The binder covers a patch on a NUDIX hydrolase from Actinomycetota made up of an acidic loop, a helix bearing two arginines, an exposed strand and a neighboring stretch of chain. The starting design, a 65-residue minibinder, meets this surface with three strands, a helix and nearby loops. All structures and binding outcomes described here come from computation, not experiment.

Target sequence: MDIGDHRTLSTEQVFDGKIVRVFIDDVRLPDGREARWERVIHPGAVGMVPLLSDQTIVLVRQYRHATGKVLLEIPAGKLEEGEPPEVCARRELAEEVGYRAGEMVKLAEFYNSPGYSDEYFHLFLARELEEGQAEAEPDEFFQVKAVHLEEAFDMISTGEVRDAKTVIGITLTKLLLAGEGSTYGADVAG

Starting binder sequence: SREEEIERLEEEVREEKIEEFREKYPDGDEITEVKVYVYEHEDGSLNFYVLIEATKGAVAFRKRV

Predicted complex (target, then binder):
Amino acid sequence: MDIGDHRTLSTEQVFDGKIVRVFIDDVRLPDGREARWERVIHPGAVGMVPLLSDQTIVLVRQYRHATGKVLLEIPAGKLEEGEPPEVCARRELAEEVGYRAGEMVKLAEFYNSPGYSDEYFHLFLARELEEGQAEAEPDEFFQVKAVHLEEAFDMISTGEVRDAKTVIGITLTKLLLAGEGSTYGADVAG
Amino acid sequence: SREEEIERLEEEVREEKIEEFREKYPDGDEITEVKVYVYEHEDGSLNFYVLIEATKGAVAFRKRV
Repeated sequence: MDIGDHRTLSTEQVFDGKIVRVFIDDVRLPDGREARWERVIHPGAVGMVPLLSDQTIVLVRQYRHATGKVLLEIPAGKLEEGEPPEVCARRELAEEVGYRAGEMVKLAEFYNSPGYSDEYFHLFLARELEEGQAEAEPDEFFQVKAVHLEEAFDMISTGEVRDAKTVIGITLTKLLLAGEGSTYGADVAG
Repeated sequence: SREEEIERLEEEVREEKIEEFREKYPDGDEITEVKVYVYEHEDGSLNFYVLIEATKGAVAFRKRV
């Protein structure tokens, strides 16, 4: 049995929003049974760990309506149509926290929640930072914090950091700086 | 032609974002390259993304026309 042998029989778009589209699909499974699945289509996103020094990163506190909470996160933003991920990362870094980077290193790419969404995330480490002026969007409200990397890592254990991309970004940055990690093999330097 | 119009708009956006870069990053570093990406929507509007590479780092801007 080829576990990837699925066939879409029909698709119905049930929502067309500003960020996501939602479909209900009838799917034939590899064993011939049929399922009715929800599918969320997302434009994709980038996230950036802004490294101020070998020991300090920049995080933001941001309200996330889906959770009803203010979360401690790395800066992140949605991809726009035709926007290369590194270009988006550099734009969002400047807009949200006011930095530009001399070096942008790809740490990882991953699906956030593939059980229902195709949201694909591009994670960068931003190094050699130069300060400029932040220019948040009119509907963005967040606070910028410089945090010692070891403290940020400990916050994963306490639950103060509970955002997935931020957990991954802190962890991979820590490993890379300790000489135990690798960069992602994508050709982001392009 | 549409292609000529897009090229003209691209140059205008390029010049605009270079000026914006110099205003926001007045530290005197040298621009080494400017790359522009364009995407045309079905309704004919255009997204422009401008990557400005300079000696102290790179930054990107967006504009919809």

Each variant is made from the current lead, the best design so far, and compared with it. Substitutions are always in the binder.

## Variant 1: positions 29 and 56

Problem: Two loop residues change, D29→E and K56→N. D29 forms a salt bridge with target R100, and K56 rests against target E130. What should happen?

Solution: Predicted binding is about the same, so the starting design remains the lead. E29 keeps the salt bridge and N56 still touches E130, though binder F21 loses contact with R100.

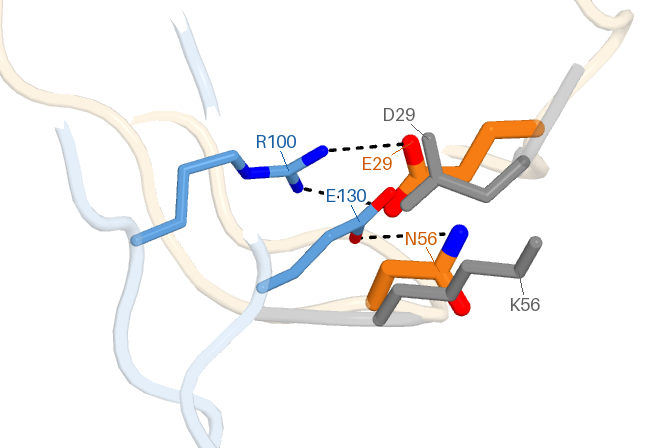
K56→N and D29→E beside target R100 and E130, with old side chains gray, new ones orange and target residues blue. Each close-up shows one of several predicted models, with close polar atoms joined by dashes; a bond that most other predictions lack is treated as absent in the text.

## Variant 2: positions 47 and 53

Problem: On the second strand, N47 grazes target E80 and E81, while E53 has no lasting target contact. What do N47→T and E53→T do?

Solution: The calculation is indifferent, and neither is kept. Neither threonine engages the target steadily, so probably little is lost or gained.

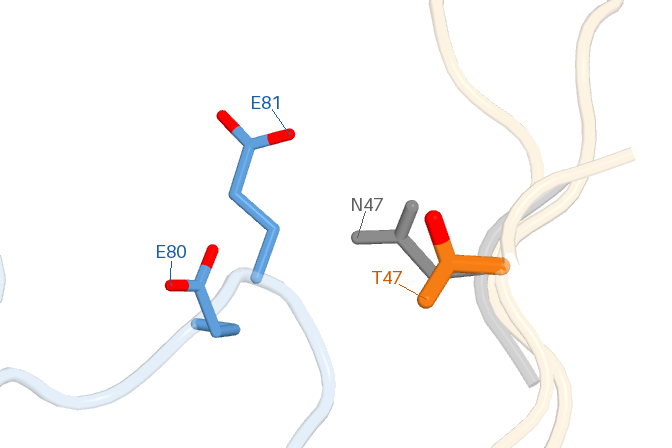
N47→T near target E80 and E81.

## Variant 3: positions 49 and 57

Problem: Y49, on the second strand, lies along the target's acidic loop, hydrogen bonding to E80 and the E81 backbone. G57, on the third, makes a backbone hydrogen bond to target R100. How do Y49→L and G57→Y fare?

Solution: They are predicted to impair binding severely and are discarded. No reliable bound structure emerges. Leucine lacks tyrosine's hydroxyl, and a ring at 57 may crowd the backbone contact, but either could be responsible.

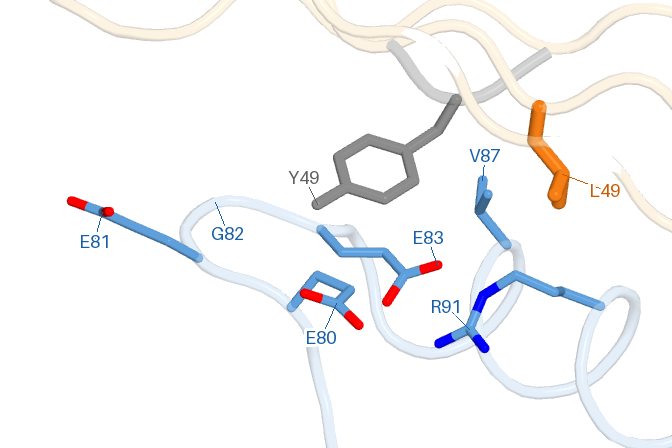
Y49→L among target E80, E81, G82, E83, V87 and R91.

## Variant 4: position 37

Problem: Y37, on the first strand, sits against target P84 and V87. Does Y37→F, which removes its hydroxyl, matter?

Solution: Predicted binding hardly moves, and the lead stands. F37 covers the same two residues, suggesting that this nonpolar patch has little use for the hydroxyl. Elsewhere, binder R62 loses a salt bridge to target E137.

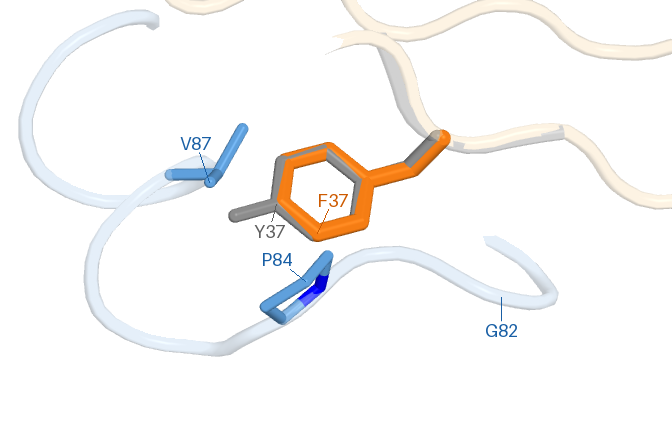
Y37→F beside target G82, P84 and V87.

## Variant 5: position 25

Problem: The loop residue Y25 leans on target R100 and G132. What follows from Y25→M, trading a ring for a flexible chain?

Solution: The calculation rates the two about equally, so tyrosine stays. M25 only brushes target Q133, but binder F21 and K24 gain contacts with that residue, which may compensate.

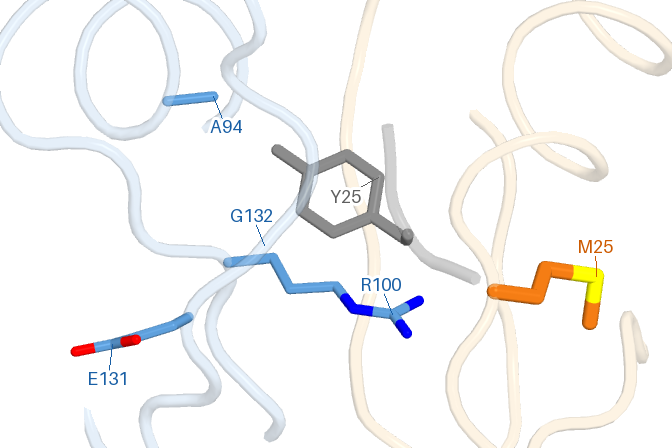
Y25→M near target A94, R100, E131 and G132.

## Variant 6: positions 29 and 61

Problem: D29 pairs with target R100, and F61, on the third strand, just reaches target R91. What comes of D29→W and F61→Y?

Solution: Strongly disfavored by the calculation, the pair is dropped. Its placement on the target is uncertain. Replacing R100's charged partner with a bulky neutral ring is a plausible cause, though F61→Y may contribute.

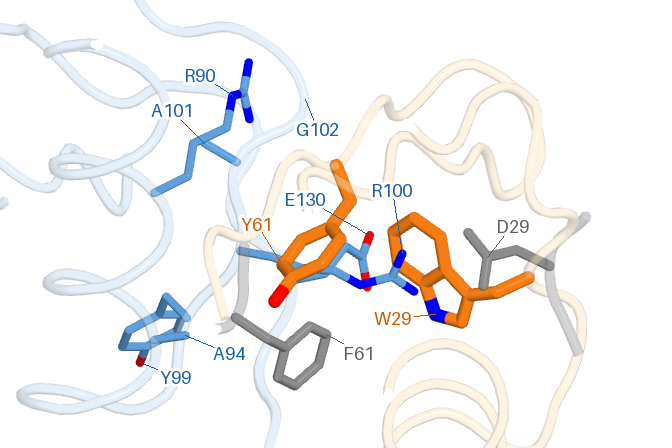
F61→Y and D29→W, laid onto the earlier design's pose, near target R90, A94, R100 and E130.

## Variant 7: position 58

Problem: A58, on the third strand, nestles against target R90, and its backbone hydrogen bonds to R90 and to the backbone of target A101. With an arginine so close, how does A58→E do?

Solution: This substitution is predicted to destabilize the complex greatly and is rejected. No dependable binding arrangement is found. The backbones probably approach too closely to leave room for glutamate, however attractive its charge.

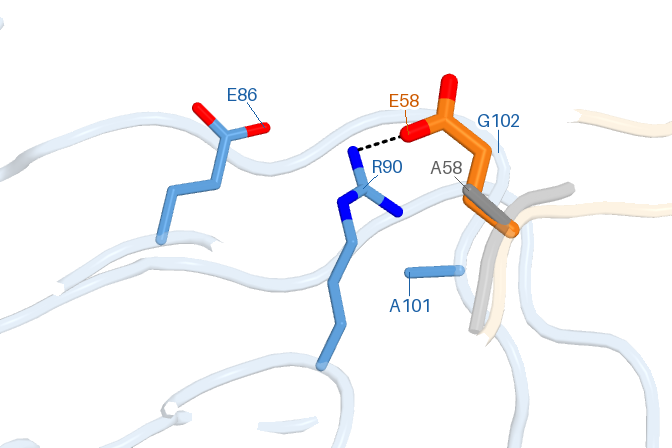
A58→E among target E86, R90, A101 and G102.

## Variant 8: position 37

Problem: Y37→V puts a small, branched hydrophobic side chain where the ring covers target P84 and V87. What is the effect?

Solution: Valine is predicted to impair binding, so Y37 remains. V37 reaches only P84. Binder L51 also loses target V87, and binder F21 and G57 lose their contacts with target R100. Valine seems too short to span the patch as either ring does.

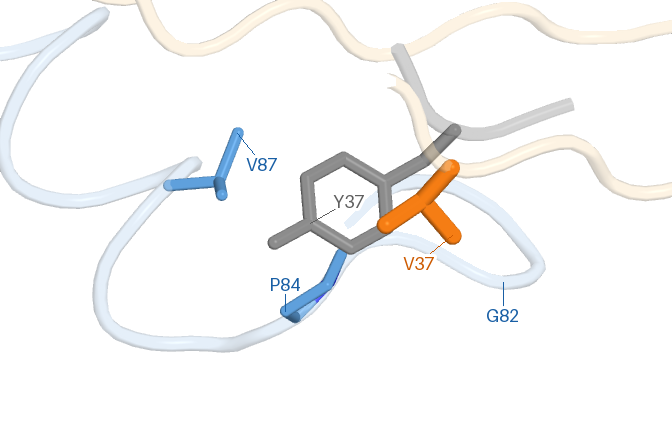
Y37→V beside target G82, P84 and V87.

## Variant 9: positions 60 and 61

Problem: A60 lies against V87 and R91 on the target helix, while F61 only skims R91. How are A60→R and F61→A received?

Solution: The calculation heavily disfavors them, leaving the lead unchanged and giving no trustworthy complex. Arginine may be too large and may repel R91, while losing F61 could disturb the binder's own fold.

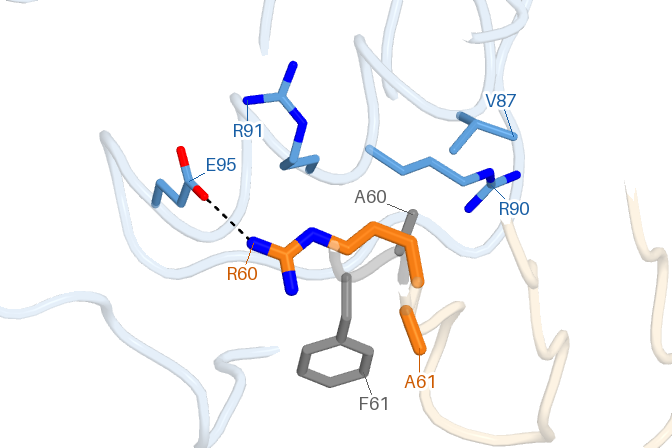
A60→R and F61→A near target V87, R90, R91 and E95.

## Variant 10: positions 29 and 39

Problem: D29 makes its salt bridge to target R100, and Y39, on the first strand, touches target E81 and G82. What do D29→E and Y39→H bring?

Solution: Together they are predicted to improve binding, and both enter the new lead. E29 retains the bridge and H39 hydrogen bonds to E81, although binder H41 and Y49 lose contacts with E81. Histidine can donate a hydrogen bond to a carboxylate, which may explain the gain, but it is not tested alone.

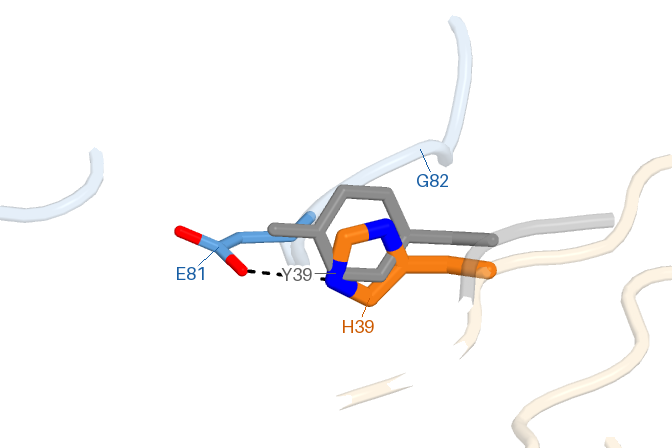
Y39→H beside target E81 and G82.

## Variant 11: positions 57 and 62

Problem: G57 bonds through its backbone to target R100. R62, on the third strand, forms a salt bridge with target E80 and lies against the like-charged target R91. What about G57→L with R62→K?

Solution: A large loss of binding is predicted, and the variant is set aside without a credible bound structure. Leucine may crowd the strand contact, as tyrosine may have, or lysine may fail to reproduce arginine's broader hydrogen bonding.

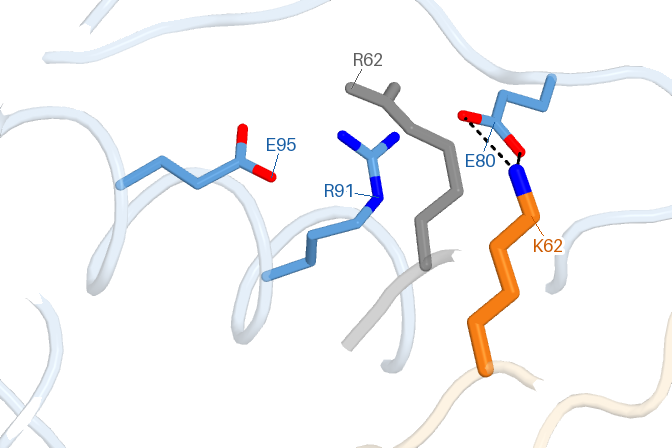
R62→K among target E80, R91 and E95.

## Variant 12: positions 27 and 38

Problem: Neither D27, in a loop, nor V38, on the first strand, has a steady target contact. What do D27→N and V38→I change?

Solution: The pair is favored by the calculation and joins the lead. N27 grazes target R100, I38 stays clear of the target, and binder K24 now touches target G132. These small differences do not readily explain the gain.

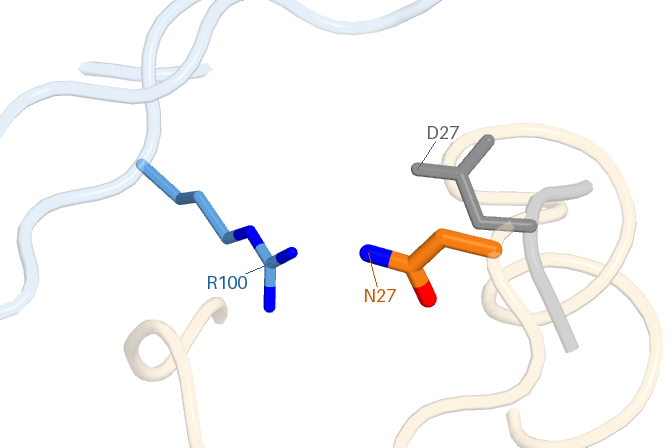
D27→N near target R100.

## Variant 13: positions 21 and 61

Problem: F21, in the binder's helix, rests on target R100, and F61 has only a glancing contact with target R91. How do F21→V and F61→L compare?

Solution: They are predicted to destabilize the complex markedly, so both phenylalanines stay. L61 still skims R91, but V21 no longer reaches the target, and binder K24 and P26 lose target G132 and Q133. The helix and loop may have lost support, though the two substitutions cannot be separated.

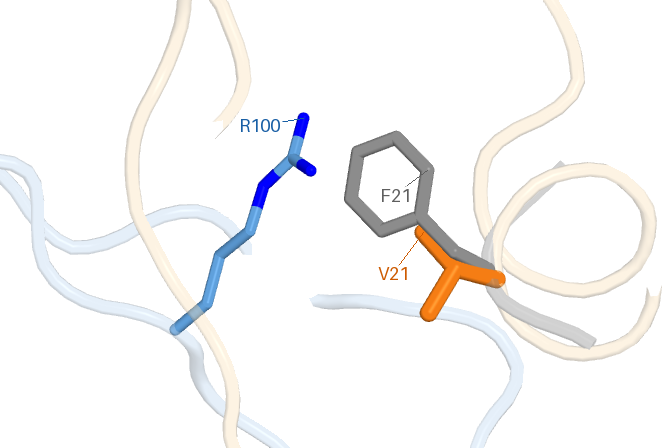
F21→V near target R100.

## Variant 14: positions 39 and 49

Problem: H39 touches target E81, while Y49 hydrogen bonds to target E80 and lies against E83. How does this acidic loop take H39→W and Y49→R?

Solution: Binding is predicted to be greatly impaired, and neither is retained. The calculation cannot place the binder with confidence. Arginine's charge may not make up for the flat tyrosine ring, or tryptophan may be too bulky.

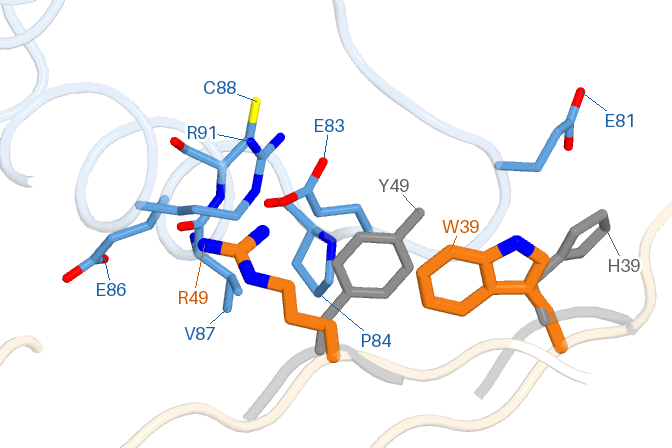
Y49→R and H39→W, laid onto the earlier design's pose, near target E81, E83, V87 and R91.

## Variant 15: position 25

Problem: Y25 still lies on target R100 and G132. What does the larger ring of Y25→W do?

Solution: Tryptophan is predicted to stabilize the complex and becomes part of the lead. W25 packs against target R100, E131 and G132 and hydrogen bonds to the backbone of E130 and E131, while binder K24 loses G132. Its broad ring and NH donor probably supply what tyrosine and methionine cannot.

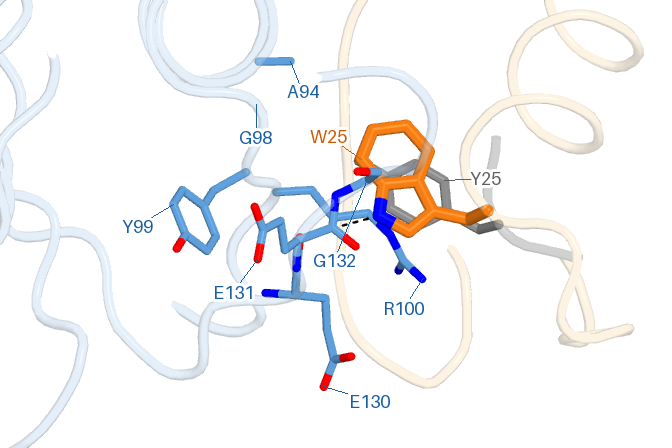
Y25→W among target R100, E130, E131 and G132.

## Variant 16: position 37

Problem: Y37→N offers a short polar side chain to target P84 and V87, which the ring now covers. How does it fare?

Solution: The calculation disfavors asparagine, and tyrosine is kept. N37 merely brushes target G82 and P84, and new contacts from binder H39 and Y49 to that loop evidently do not compensate. Like valine, it misses V87.

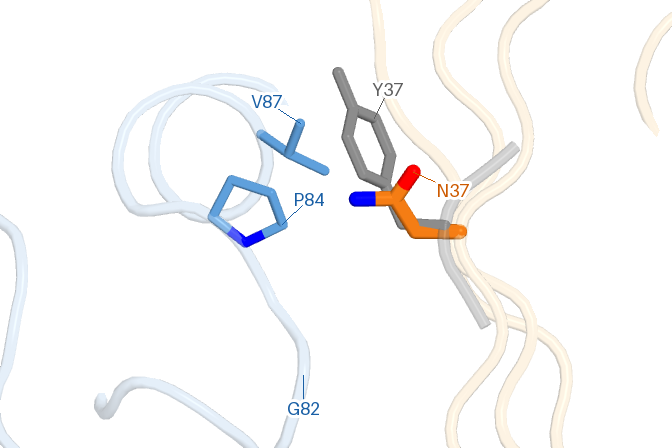
Y37→N beside target G82, P84 and V87.

## Variant 17: positions 25 and 58

Problem: W25 contacts target R100 and E130 through G132, and A58 bonds through its backbone to target R90 and A101. What results from W25→Y and A58→P?

Solution: The variant is predicted to impair binding substantially and is not adopted. Y25 keeps only R100, and binder F21 and K56 lose their target contacts. P58 holds R90 but, lacking a backbone NH, loses the bond to A101. Undoing the tryptophan presumably costs something, and proline likely adds to it.

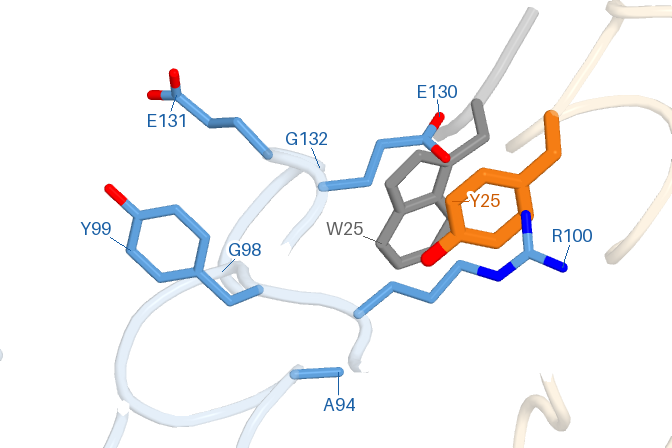
W25→Y among target R100, E130, E131 and G132.

## Variant 18: positions 60 and 62

Problem: A60 fits against target V87 and R91. R62 forms salt bridges with target E80 and E95, but sits near the positive R91. What happens with A60→Q and R62→E?

Solution: The pair is sharply disfavored by the calculation, and the lead holds. No convincing complex forms in the model. Glutamate might suit R91 but would face two acids, and glutamine may overfill the space at 60.

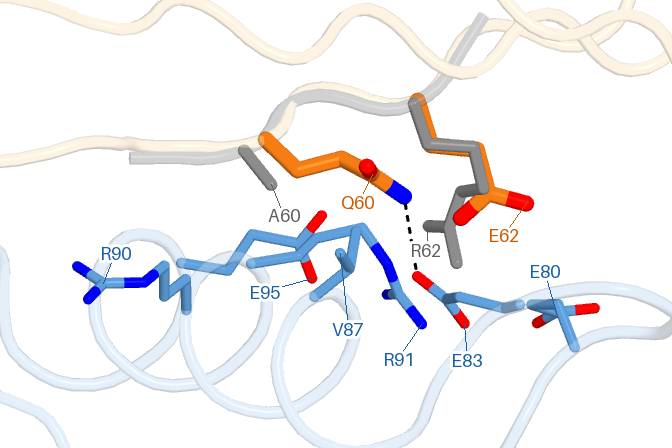
R62→E and A60→Q among target E80, V87, R91 and E95.

## What the target wants

The best design is variant 15, which carries Y25→W, D27→N, D29→E, V38→I and Y39→H. It is predicted to bind far better than the starting design, with a confidently modelled interface.

Final binder sequence: SREEEIERLEEEVREEKIEEFREKWPNGEEITEVKVYIHEHEDGSLNFYVLIEATKGAVAFRKRV

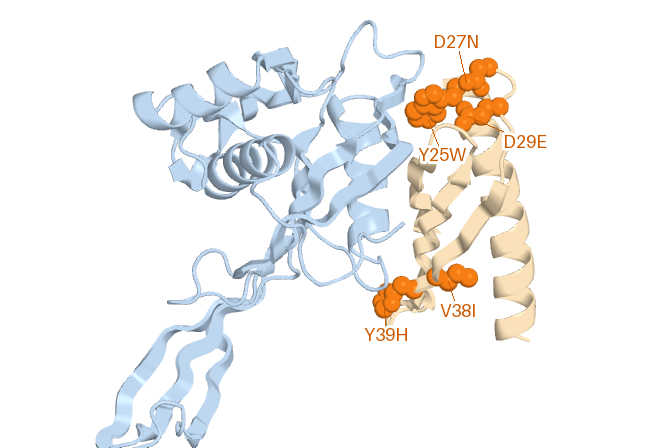
The whole final complex, with the target pale blue, the binder pale orange and side chains that differ from the start as orange spheres.

The predictions favor a third strand that lies close to the target, with binder G57 and A58 bonding through their backbones to target R100, R90 and A101, and binder A60 against the helix. Every variant with a larger residue at one of these positions fares far worse, although only A58→E is tested alone.

Around target R100, the favored binder has tryptophan at 25, which also reaches the backbone of target E130 and E131, phenylalanine at 21 and an acid at 29. Over target P84 and V87, it has an aromatic ring at 37, either tyrosine or phenylalanine. Facing the acidic loop, it has hydrogen bond donors in H39, Y49 and R62, though the evidence for each comes from paired substitutions.

The calculations argue against bulk or proline at the close strand contact and against short side chains at 37. They also caution against choosing a charge to match one target residue while overlooking the available space and the other charges nearby.